The target is a STAS/SEC14 domain-containing protein from Cytophagales.

Target sequence: MTKELINPFGRVYLSIKEDSQNRLIYVNWMGYLTEENVKTGAKAYTQALADAGYNCVLNDTRLIIGSWDHSMDWVINEWAPSAAKAGLKRFAMLANPESFGESSASTFLNQLKSFEAKSFDNLETAKKWLAAYSTVK

Starting nanobody, numbered sequentially along the chain: QVQLVESGGGLVRPGGSLRLSCAASGSIFSDLAVGWYRQAPGKQRELVARITSSGGTYYADSVKGRFTISRDNAKNAVYLQMNSLKPEDTAVYYCNAEDFYYDFKEYWGQGTQVTVSS

Predicted complex (target, then binder):
């Protein structure tokens, strides 16, 4: 199962995949993101998580252009508690170490309390960390 | 890996219709969003329409109401029905798929010419 969210100019800004082999939801953000993009996207993939009955998200932010700090308060205070209620247990963030997106990811991880989260700069290590949770459970 | 082949282009009079087809190879095609782009001589390639893997659609303002994008995943195909064609629609039309899930590559067809002329 895959889903793409499109901005008003027809460009994909978020792609969502139910990865049944690894029992995770893979999300891939791209481009400049508005607050509305972040809210709509986060709600959509949280629903996909709940519908699949999975507990792991691989959140890929490597293609984001610029910072997403504008959404930090909402993500921490509104989204994260609701995602935890929807079943989210482990959240892997994939970010480029030298990007503005990595700065936003670090801020998020320092403030997050709702579920276990860890940042990675490599897709395969992120998948392995999440797969260890899914296998044990 | 995806290979894309367009067909259905041709010469048509203003007000006429054409149906473009994008035939694809590869098992992942039904998982991908598919776009139709066009490029007129001396102009940049522009997005005309897009259909998501779940069937959501986008149309450029210049074609809204005249063009309809659709997909048939059983046939590994995407279609662009073009009605009420205008001389301004004259271009090479390209099928595109972007893989945000597996190999992270962008795929293009070779293009098909559409000419709208009296």
């Amino acid at each position: 199962m895959t889903k793409e969210l499109i901005n008003p100019f027809g460009r994909v800004y978020l792609s969502i995949k139910e990865d049944s082999q690894n029992r995770l939801i893979y999300v891939n953000w791209m481009g400049y993101l508005t607050e509305e993009n972040v809210k709509t996207g986060a709600k959509a993939y949280t629903q996909a998580l709940a519908d699949a009955g999975y507990n792991c998200v691989l959140n890929d932010t490597r293609l984001i252009i610029g910072s997403w700090d504008h959404s930090m308060d909402w993500v921490i205070n509104e989204w994260a508690p609701s995602a935890a209620k929807a079943g989210l247990k482990r959240f892997a963030m994939l970010a480029n170490p030298e990007s503005f997106g990595e700065s936003s990811a670090s801020t998020f991880l320092n403030q997050l309390k709702s579920f276990e989260a860890k940042s990675f700069d490599n897709l395969e290590t992120a998948k392995k960390w999440l797969a260890a949770y899914s296998t044990v459970k | 890996q995806v290979q894309l082949v367009e067909s259905g282009g041709g010469l048509v009079r203003p007000g006429g219709s054409l149906r473009l087809s994008c035939a694809a190879s590869g098992s992942i095609f039904s998982d991908l969003a598919v776009g139709w782009y066009r490029q007129a001589p001396g102009k940049q390639r522009e997005l005309v329409a897009r259909i998501t893997s779940s069937g959501g659609t986008y149309y450029a303002d210049s074609v809204k109401g005249r063009f309809t994008i659709s997909r048939d995943n059983a046939k590994n195909a995407v279609y662009l029905q073009m009605n009420s064609l205008k001389p301004e629609d004259t271009a090479v039309y390209y099928c595109n798929a972007e893989d945000f899930y597996y190999d992270f590559k962008e795929y293009w067809g070779q293009g098909t010419q559409v000419t709208v002329s009296s």

Every structure and binding outcome here comes from computation rather than experiment.

The first trial is Y58->S in the binder's CDR2, and this variant is predicted to bind far more weakly than the parent (the best design so far, here the starting one). Y58 rests against F9 and G10 in a target loop. Serine keeps a hydroxyl but gives up the ring that covers them, and the model finds no reliable placement for the binder.

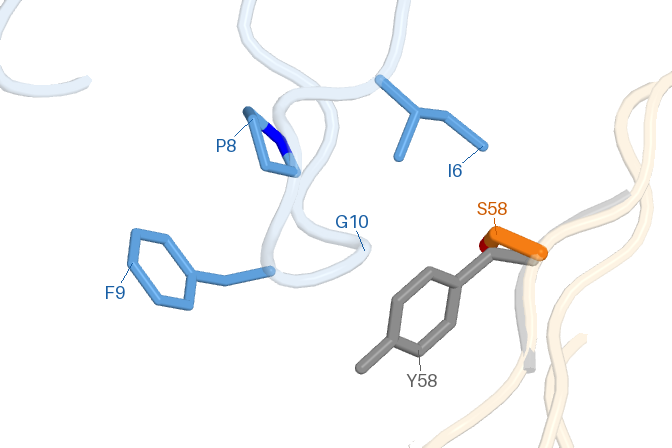
Y58->S superposed on the parent's pose near target I6, P8, F9 and G10, with the old side chain gray, the new one orange and target residues blue. The close-ups each come from a single predicted structure, whose polar contacts are dashed; a bond that most other predictions lack is treated as absent in the text.

Carrying Y58->H, the binder is severely impaired in predicted binding, and its pose is uncertain. Histidine offers target F9 and G10 a ring, but a smaller and more polar one, so aromatic character alone seems insufficient.

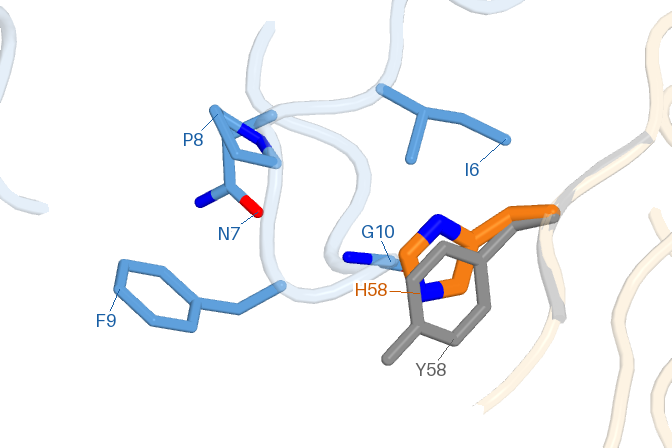
Y58->H superposed on the parent's pose, with target I6 through G10.

With R50->W, also in CDR2, the binder is predicted to underperform the parent by a wide margin. R50 lies against target I6 and hydrogen bonds to the backbone of G10. A rigid indole probably cannot reproduce arginine's reach to that backbone, though there is no trustworthy pose to check.

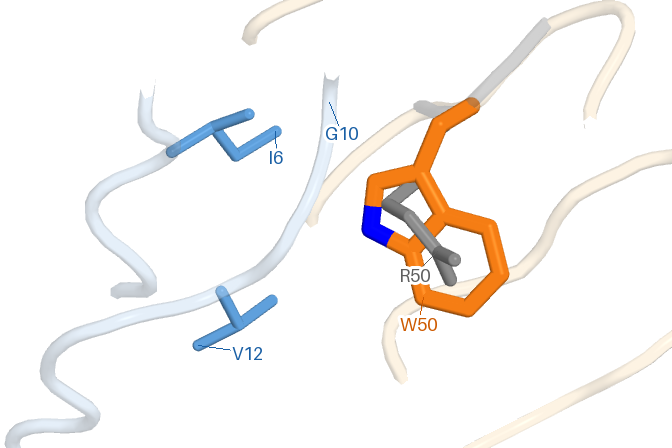
R50->W overlaid on the parent's pose, with target I6, G10 and V12.

The T52->R variant is a much weaker binder than the parent in the prediction. This CDR2 threonine sits against E4 and I6 on a target strand. Arginine could in principle pair with E4, but no convincing complex emerges, perhaps because the space suits only a short side chain.

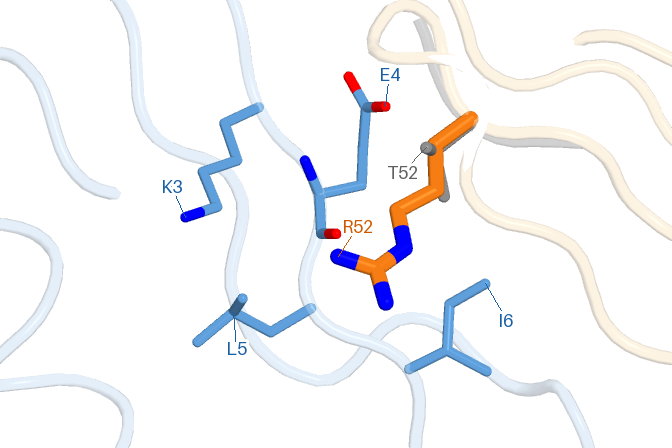
T52->R overlaid on the parent's pose, with target K3, E4, L5 and I6.

Carrying A33->V in CDR1, the binder is impaired in modelled binding. Valine keeps alanine's contact with target E4 and also reaches V12, while binder Y102 gains a hydrogen bond to target K17. However, two backbone hydrogen bonds disappear, from binder D31 to target T2 and from binder F100 to target N28. The extra bulk may nudge the neighboring loops out of position.

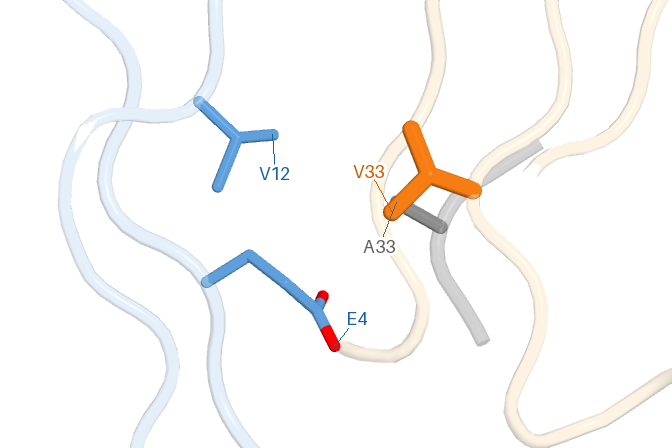
A33->V beside target E4 and V12.

With Y58->T, the binder falls far short of the parent in predicted binding. Threonine has a methyl group that serine lacks, but it is still too short to offer anything like tyrosine's surface to target F9 and G10. The docking is again unreliable.

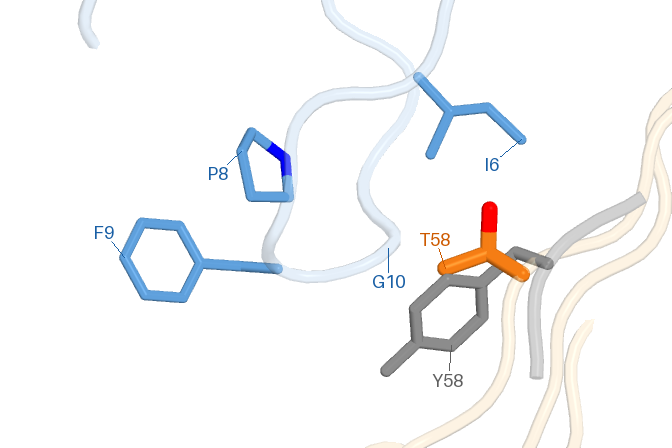
Y58->T beside target I6, P8, F9 and G10.

The Y58->P variant is expected to bind much more weakly than the parent, and it has no dependable pose. Proline removes the aromatic face from target F9 and G10, and its constrained backbone may also distort the binder's strand.

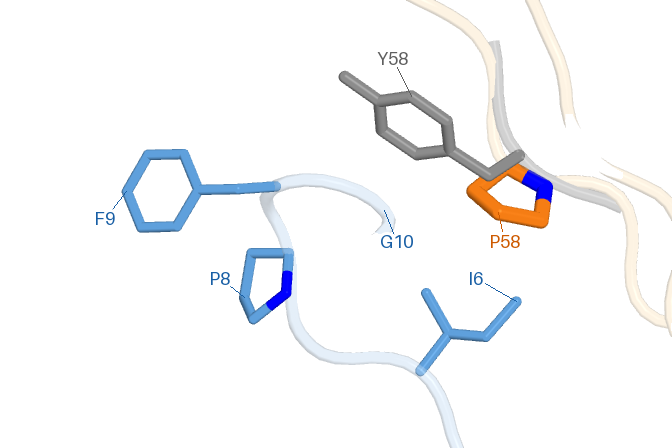
Y58->P placed on the parent's pose, with target I6, P8, F9 and G10.

Carrying Y58->I, the binder loses heavily in computed binding, again without a settled pose. Isoleucine is hydrophobic, but branched rather than flat. Taken together, the swaps at 58 suggest that target F9 and G10 favor a broad aromatic ring, with the need for tyrosine's hydroxyl left untested.

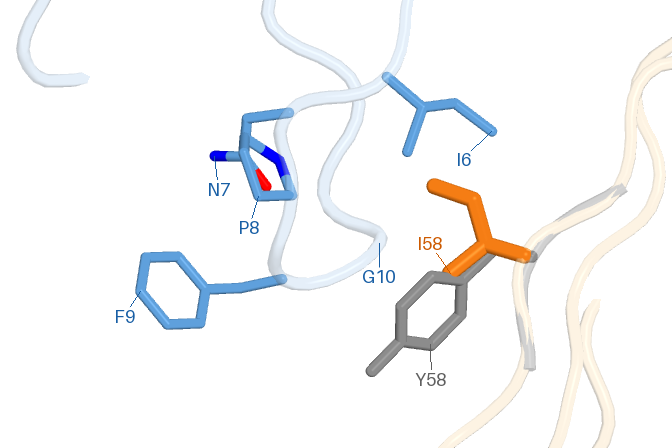
Y58->I placed on the parent's pose, with target I6 through G10.

With S54->T in CDR2, the binder is predicted to underperform the parent badly. S54 only grazes target K3, yet adding a methyl leaves the model unable to place the binder with confidence. The contacts don't explain so large an effect, although branching next to the backbone might disturb the CDR2 turn.

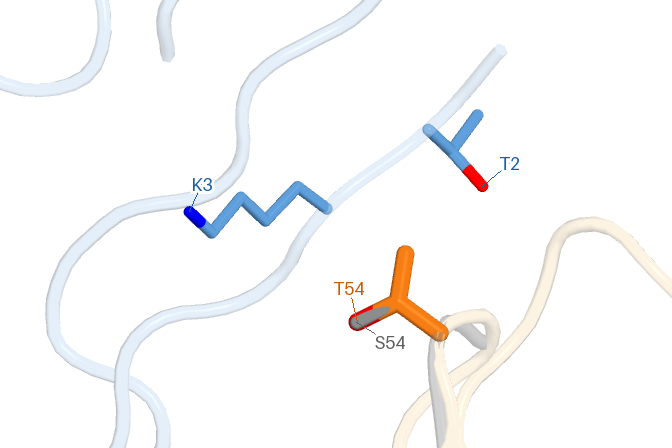
S54->T superposed on the parent's pose, with target T2 and K3.

The S53->F variant is a far weaker predicted binder than the parent. In CDR2, S53 hydrogen bonds to target T2 and E4 through a mix of side-chain and backbone atoms. Phenylalanine removes the hydroxyl and puts a large ring into this tight polar spot, which plausibly explains why no credible pose is found.

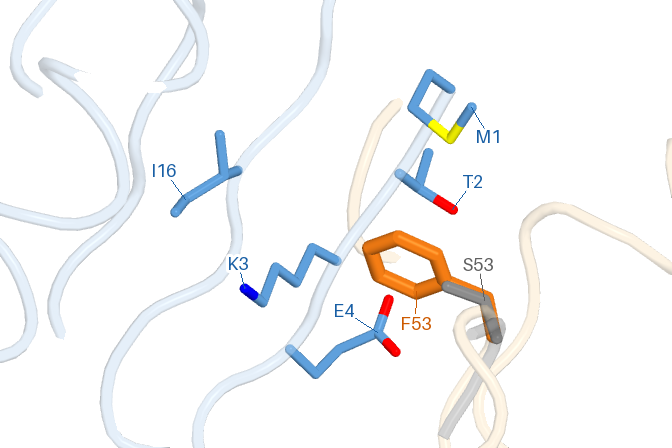
S53->F superposed on the parent's pose, with target M1, T2, K3, E4 and I16.

Carrying S54->D, the binder is greatly improved in predicted binding and becomes the new parent. Where serine brushed target K3, aspartate sits near the like-charged E4, which would ordinarily be unfavorable. The gains appear elsewhere. Binder D31 forms a salt bridge with target K17 and trades its backbone hydrogen bond to T2 for a side-chain one, and binder Y101 hydrogen bonds to target D19. Meanwhile, target T2 loses one hydrogen bond from S53 and its packing with Y101.

My inference is that unbranched aspartate suits the CDR2 turn in a way threonine does not, letting the binder settle differently. Its own contacts do not account for the gain.

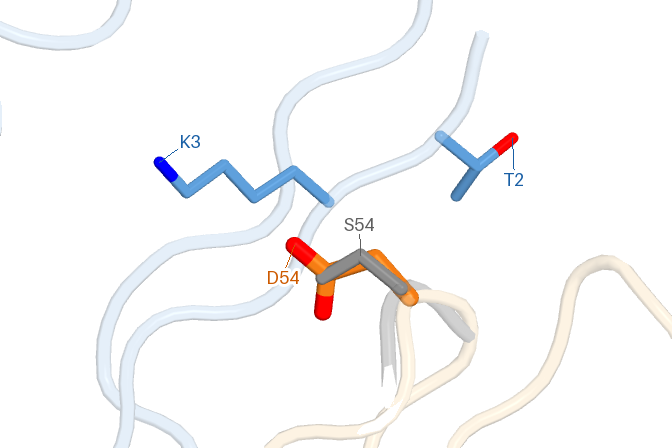
S54->D beside target T2 and K3.

With S53->N added to this parent, predicted binding falls sharply. S53 still hydrogen bonds to target E4 and the backbone of T2 in the parent, whereas the variant has no well-defined pose. Asparagine can make hydrogen bonds too, so serine's small size and exact geometry probably matter as much as its polarity.

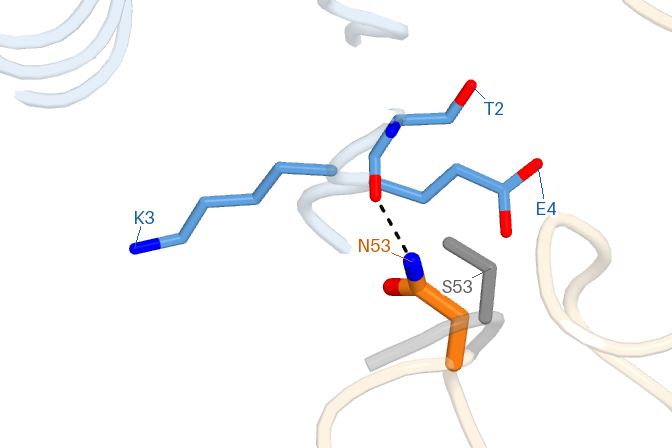
S53->N beside target T2, K3 and E4.

The G56->T variant is predicted to be a stronger binder than the parent, and the swap is carried forward alongside D54. This CDR2 glycine has no consistent contact with the target, while threonine lightly touches I6. A little extra cover for that hydrophobic side chain may help, as might a stiffer loop, but so faint a contact is only a partial explanation.

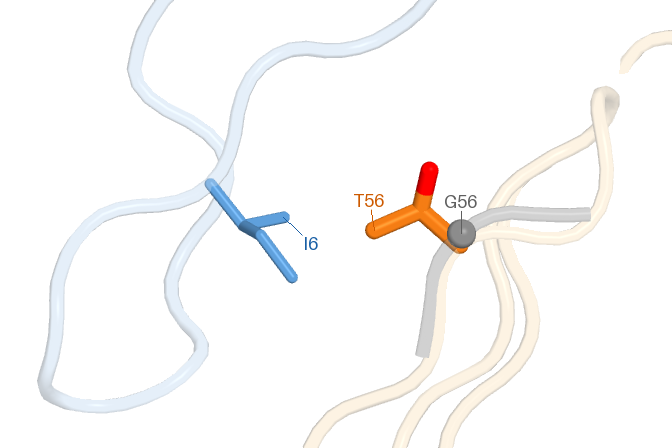
G56->T beside target I6.

Carrying D103->G in CDR3, the binder improves in modelled binding, and this becomes the parent. D103 has no lasting contact with the target, but glycine hydrogen bonds through its backbone to target Y26 and N28. Binder Y102 exchanges its hydrogen bond to target K17 for bonding and packing with D19. Binder F100 gains packing on target E4 and loses it on N28, and the hydrogen bond from binder D31 to target T2 also goes.

Removing the charged side chain probably lets the CDR3 backbone lie closer to the target's sheet.

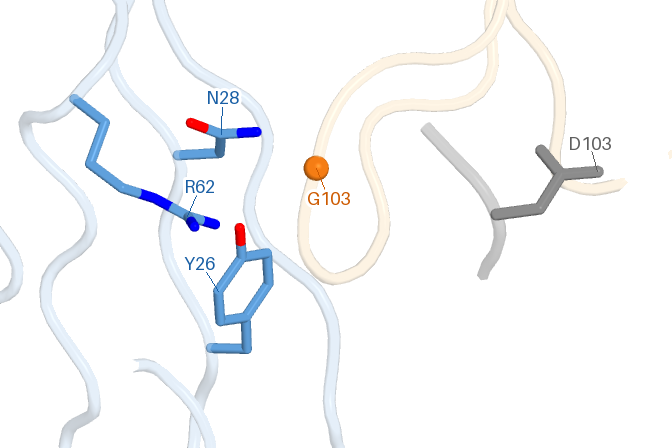
D103->G with the old binder overlaid on the new pose, showing target Y26, N28 and R62.

With Y101->I in CDR3, the binder roughly matches the parent in predicted binding, so the parent stays. Tyrosine lies across target K17, D19 and Y26 and hydrogen bonds to D19. Isoleucine retains only the K17 contact, while binder D31 recovers its hydrogen bond to target T2. Either that compensates, or tyrosine's extra contacts contribute less than they appear to.

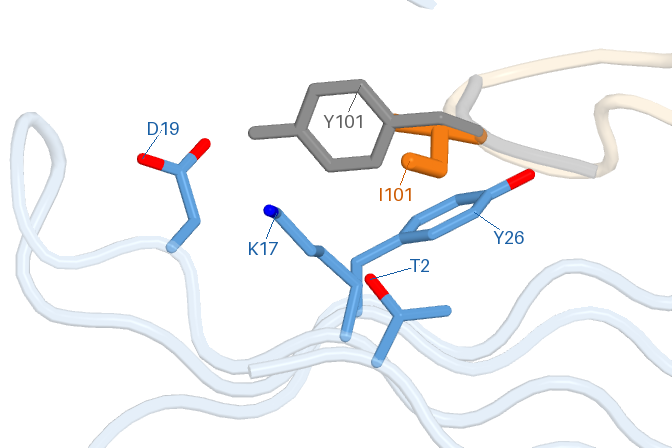
Y101->I beside target T2, K17, D19 and Y26.

The G103->F variant is a weaker binder than the parent in the model. It keeps the backbone hydrogen bonds to target Y26 and N28 and adds packing on R62 and L63. Binder Y102 also gains contact with target L58 and a backbone hydrogen bond to R62. These additions don't explain the decline. Since glycine beats both aspartate and phenylalanine, the loop may pay a conformational price for carrying a side chain here.

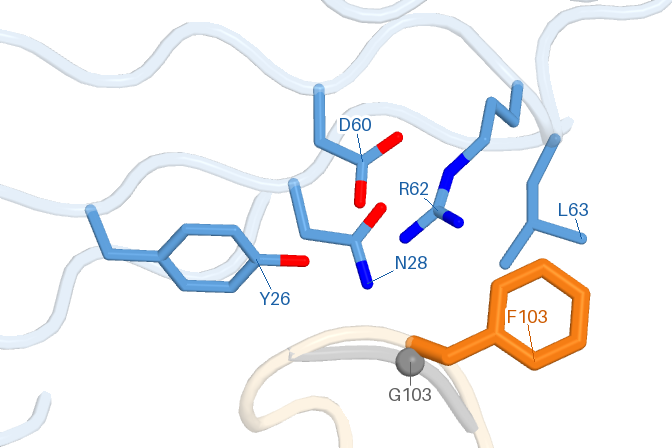
G103->F beside target Y26, N28, D60, R62 and L63.

Carrying S53->K, the binder is impaired in predicted binding relative to the parent. Lysine keeps the backbone hydrogen bond to target E4, lies along T2, K3 and E4, and reaches S15 with a new hydrogen bond. Binder D54 gains one to the E4 backbone as well. However, serine's hydrogen bonds to the T2 backbone and the E4 side chain are gone, and binder A33 loses contact with E4. A flexible chain can apparently be accommodated, but like phenylalanine and asparagine it fails to replace the small hydroxyl.

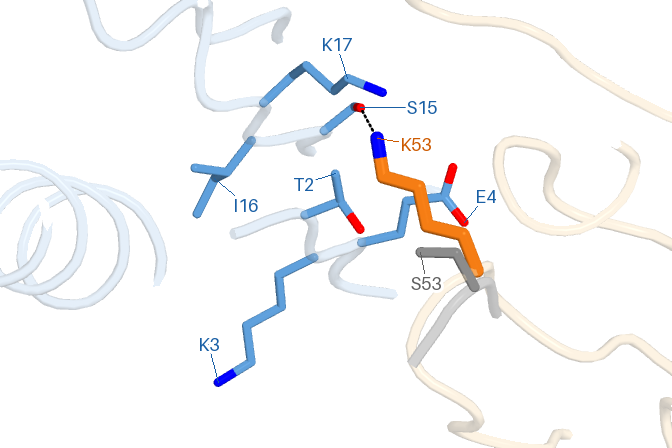
S53->K beside target T2, K3, E4, S15, I16 and K17.

The best design overall combines S54->D, G56->T and D103->G. It has a confidently modelled interface and is predicted to bind far better than the starting nanobody.

Final sequence: QVQLVESGGGLVRPGGSLRLSCAASGSIFSDLAVGWYRQAPGKQRELVARITSDGTTYYADSVKGRFTISRDNAKNAVYLQMNSLKPEDTAVYYCNAEDFYYGFKEYWGQGTQVTVSS

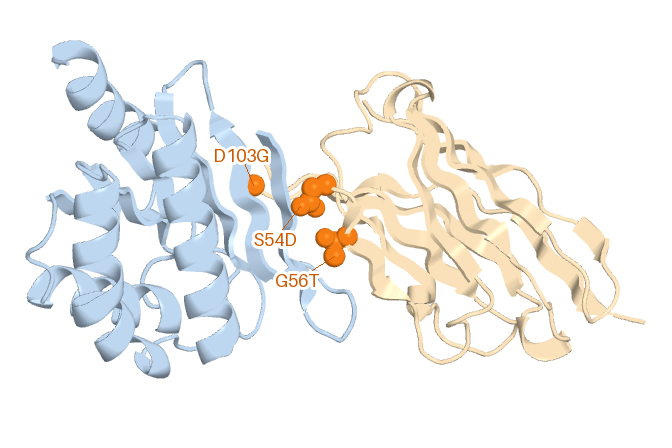
The whole final complex, with the target pale blue, the binder pale orange and the side chains that differ from the start as orange spheres.

Against this target, the predictions favor a binder that fits closely along the strand and loop from T2 to G10. That means a broad aromatic, tyrosine, at binder position 58 over target P8, F9 and G10, and arginine at 50 to reach the G10 backbone. Around target E4 they favor small side chains: alanine at 33, threonine at 52 and serine at 53, whose hydroxyl bonds to the strand. At the edge of CDR2, aspartate at 54 gives the largest predicted gain, apparently indirectly, and threonine at 56 adds contact with target I6.

Across the target's sheet, the favored design uses glycine at 103 for backbone hydrogen bonds to Y26 and N28. Binder F100 covers target V12 and M30, Y102 extends from target D19 and Y26 to L123 and K127, F104 meets target L63, and D31 pairs with target K17, although none of those four binder positions is tested by a swap. Position 101 accepts either tyrosine or isoleucine against target K17.

The predictions argue against smaller or nonaromatic residues at 58, tryptophan at 50, added bulk at 33, 52 or 53, threonine at 54, and aspartate or phenylalanine at 103. New contacts alone are a poor guide here, since A33->V, G103->F and S53->K all make some and still lower predicted binding.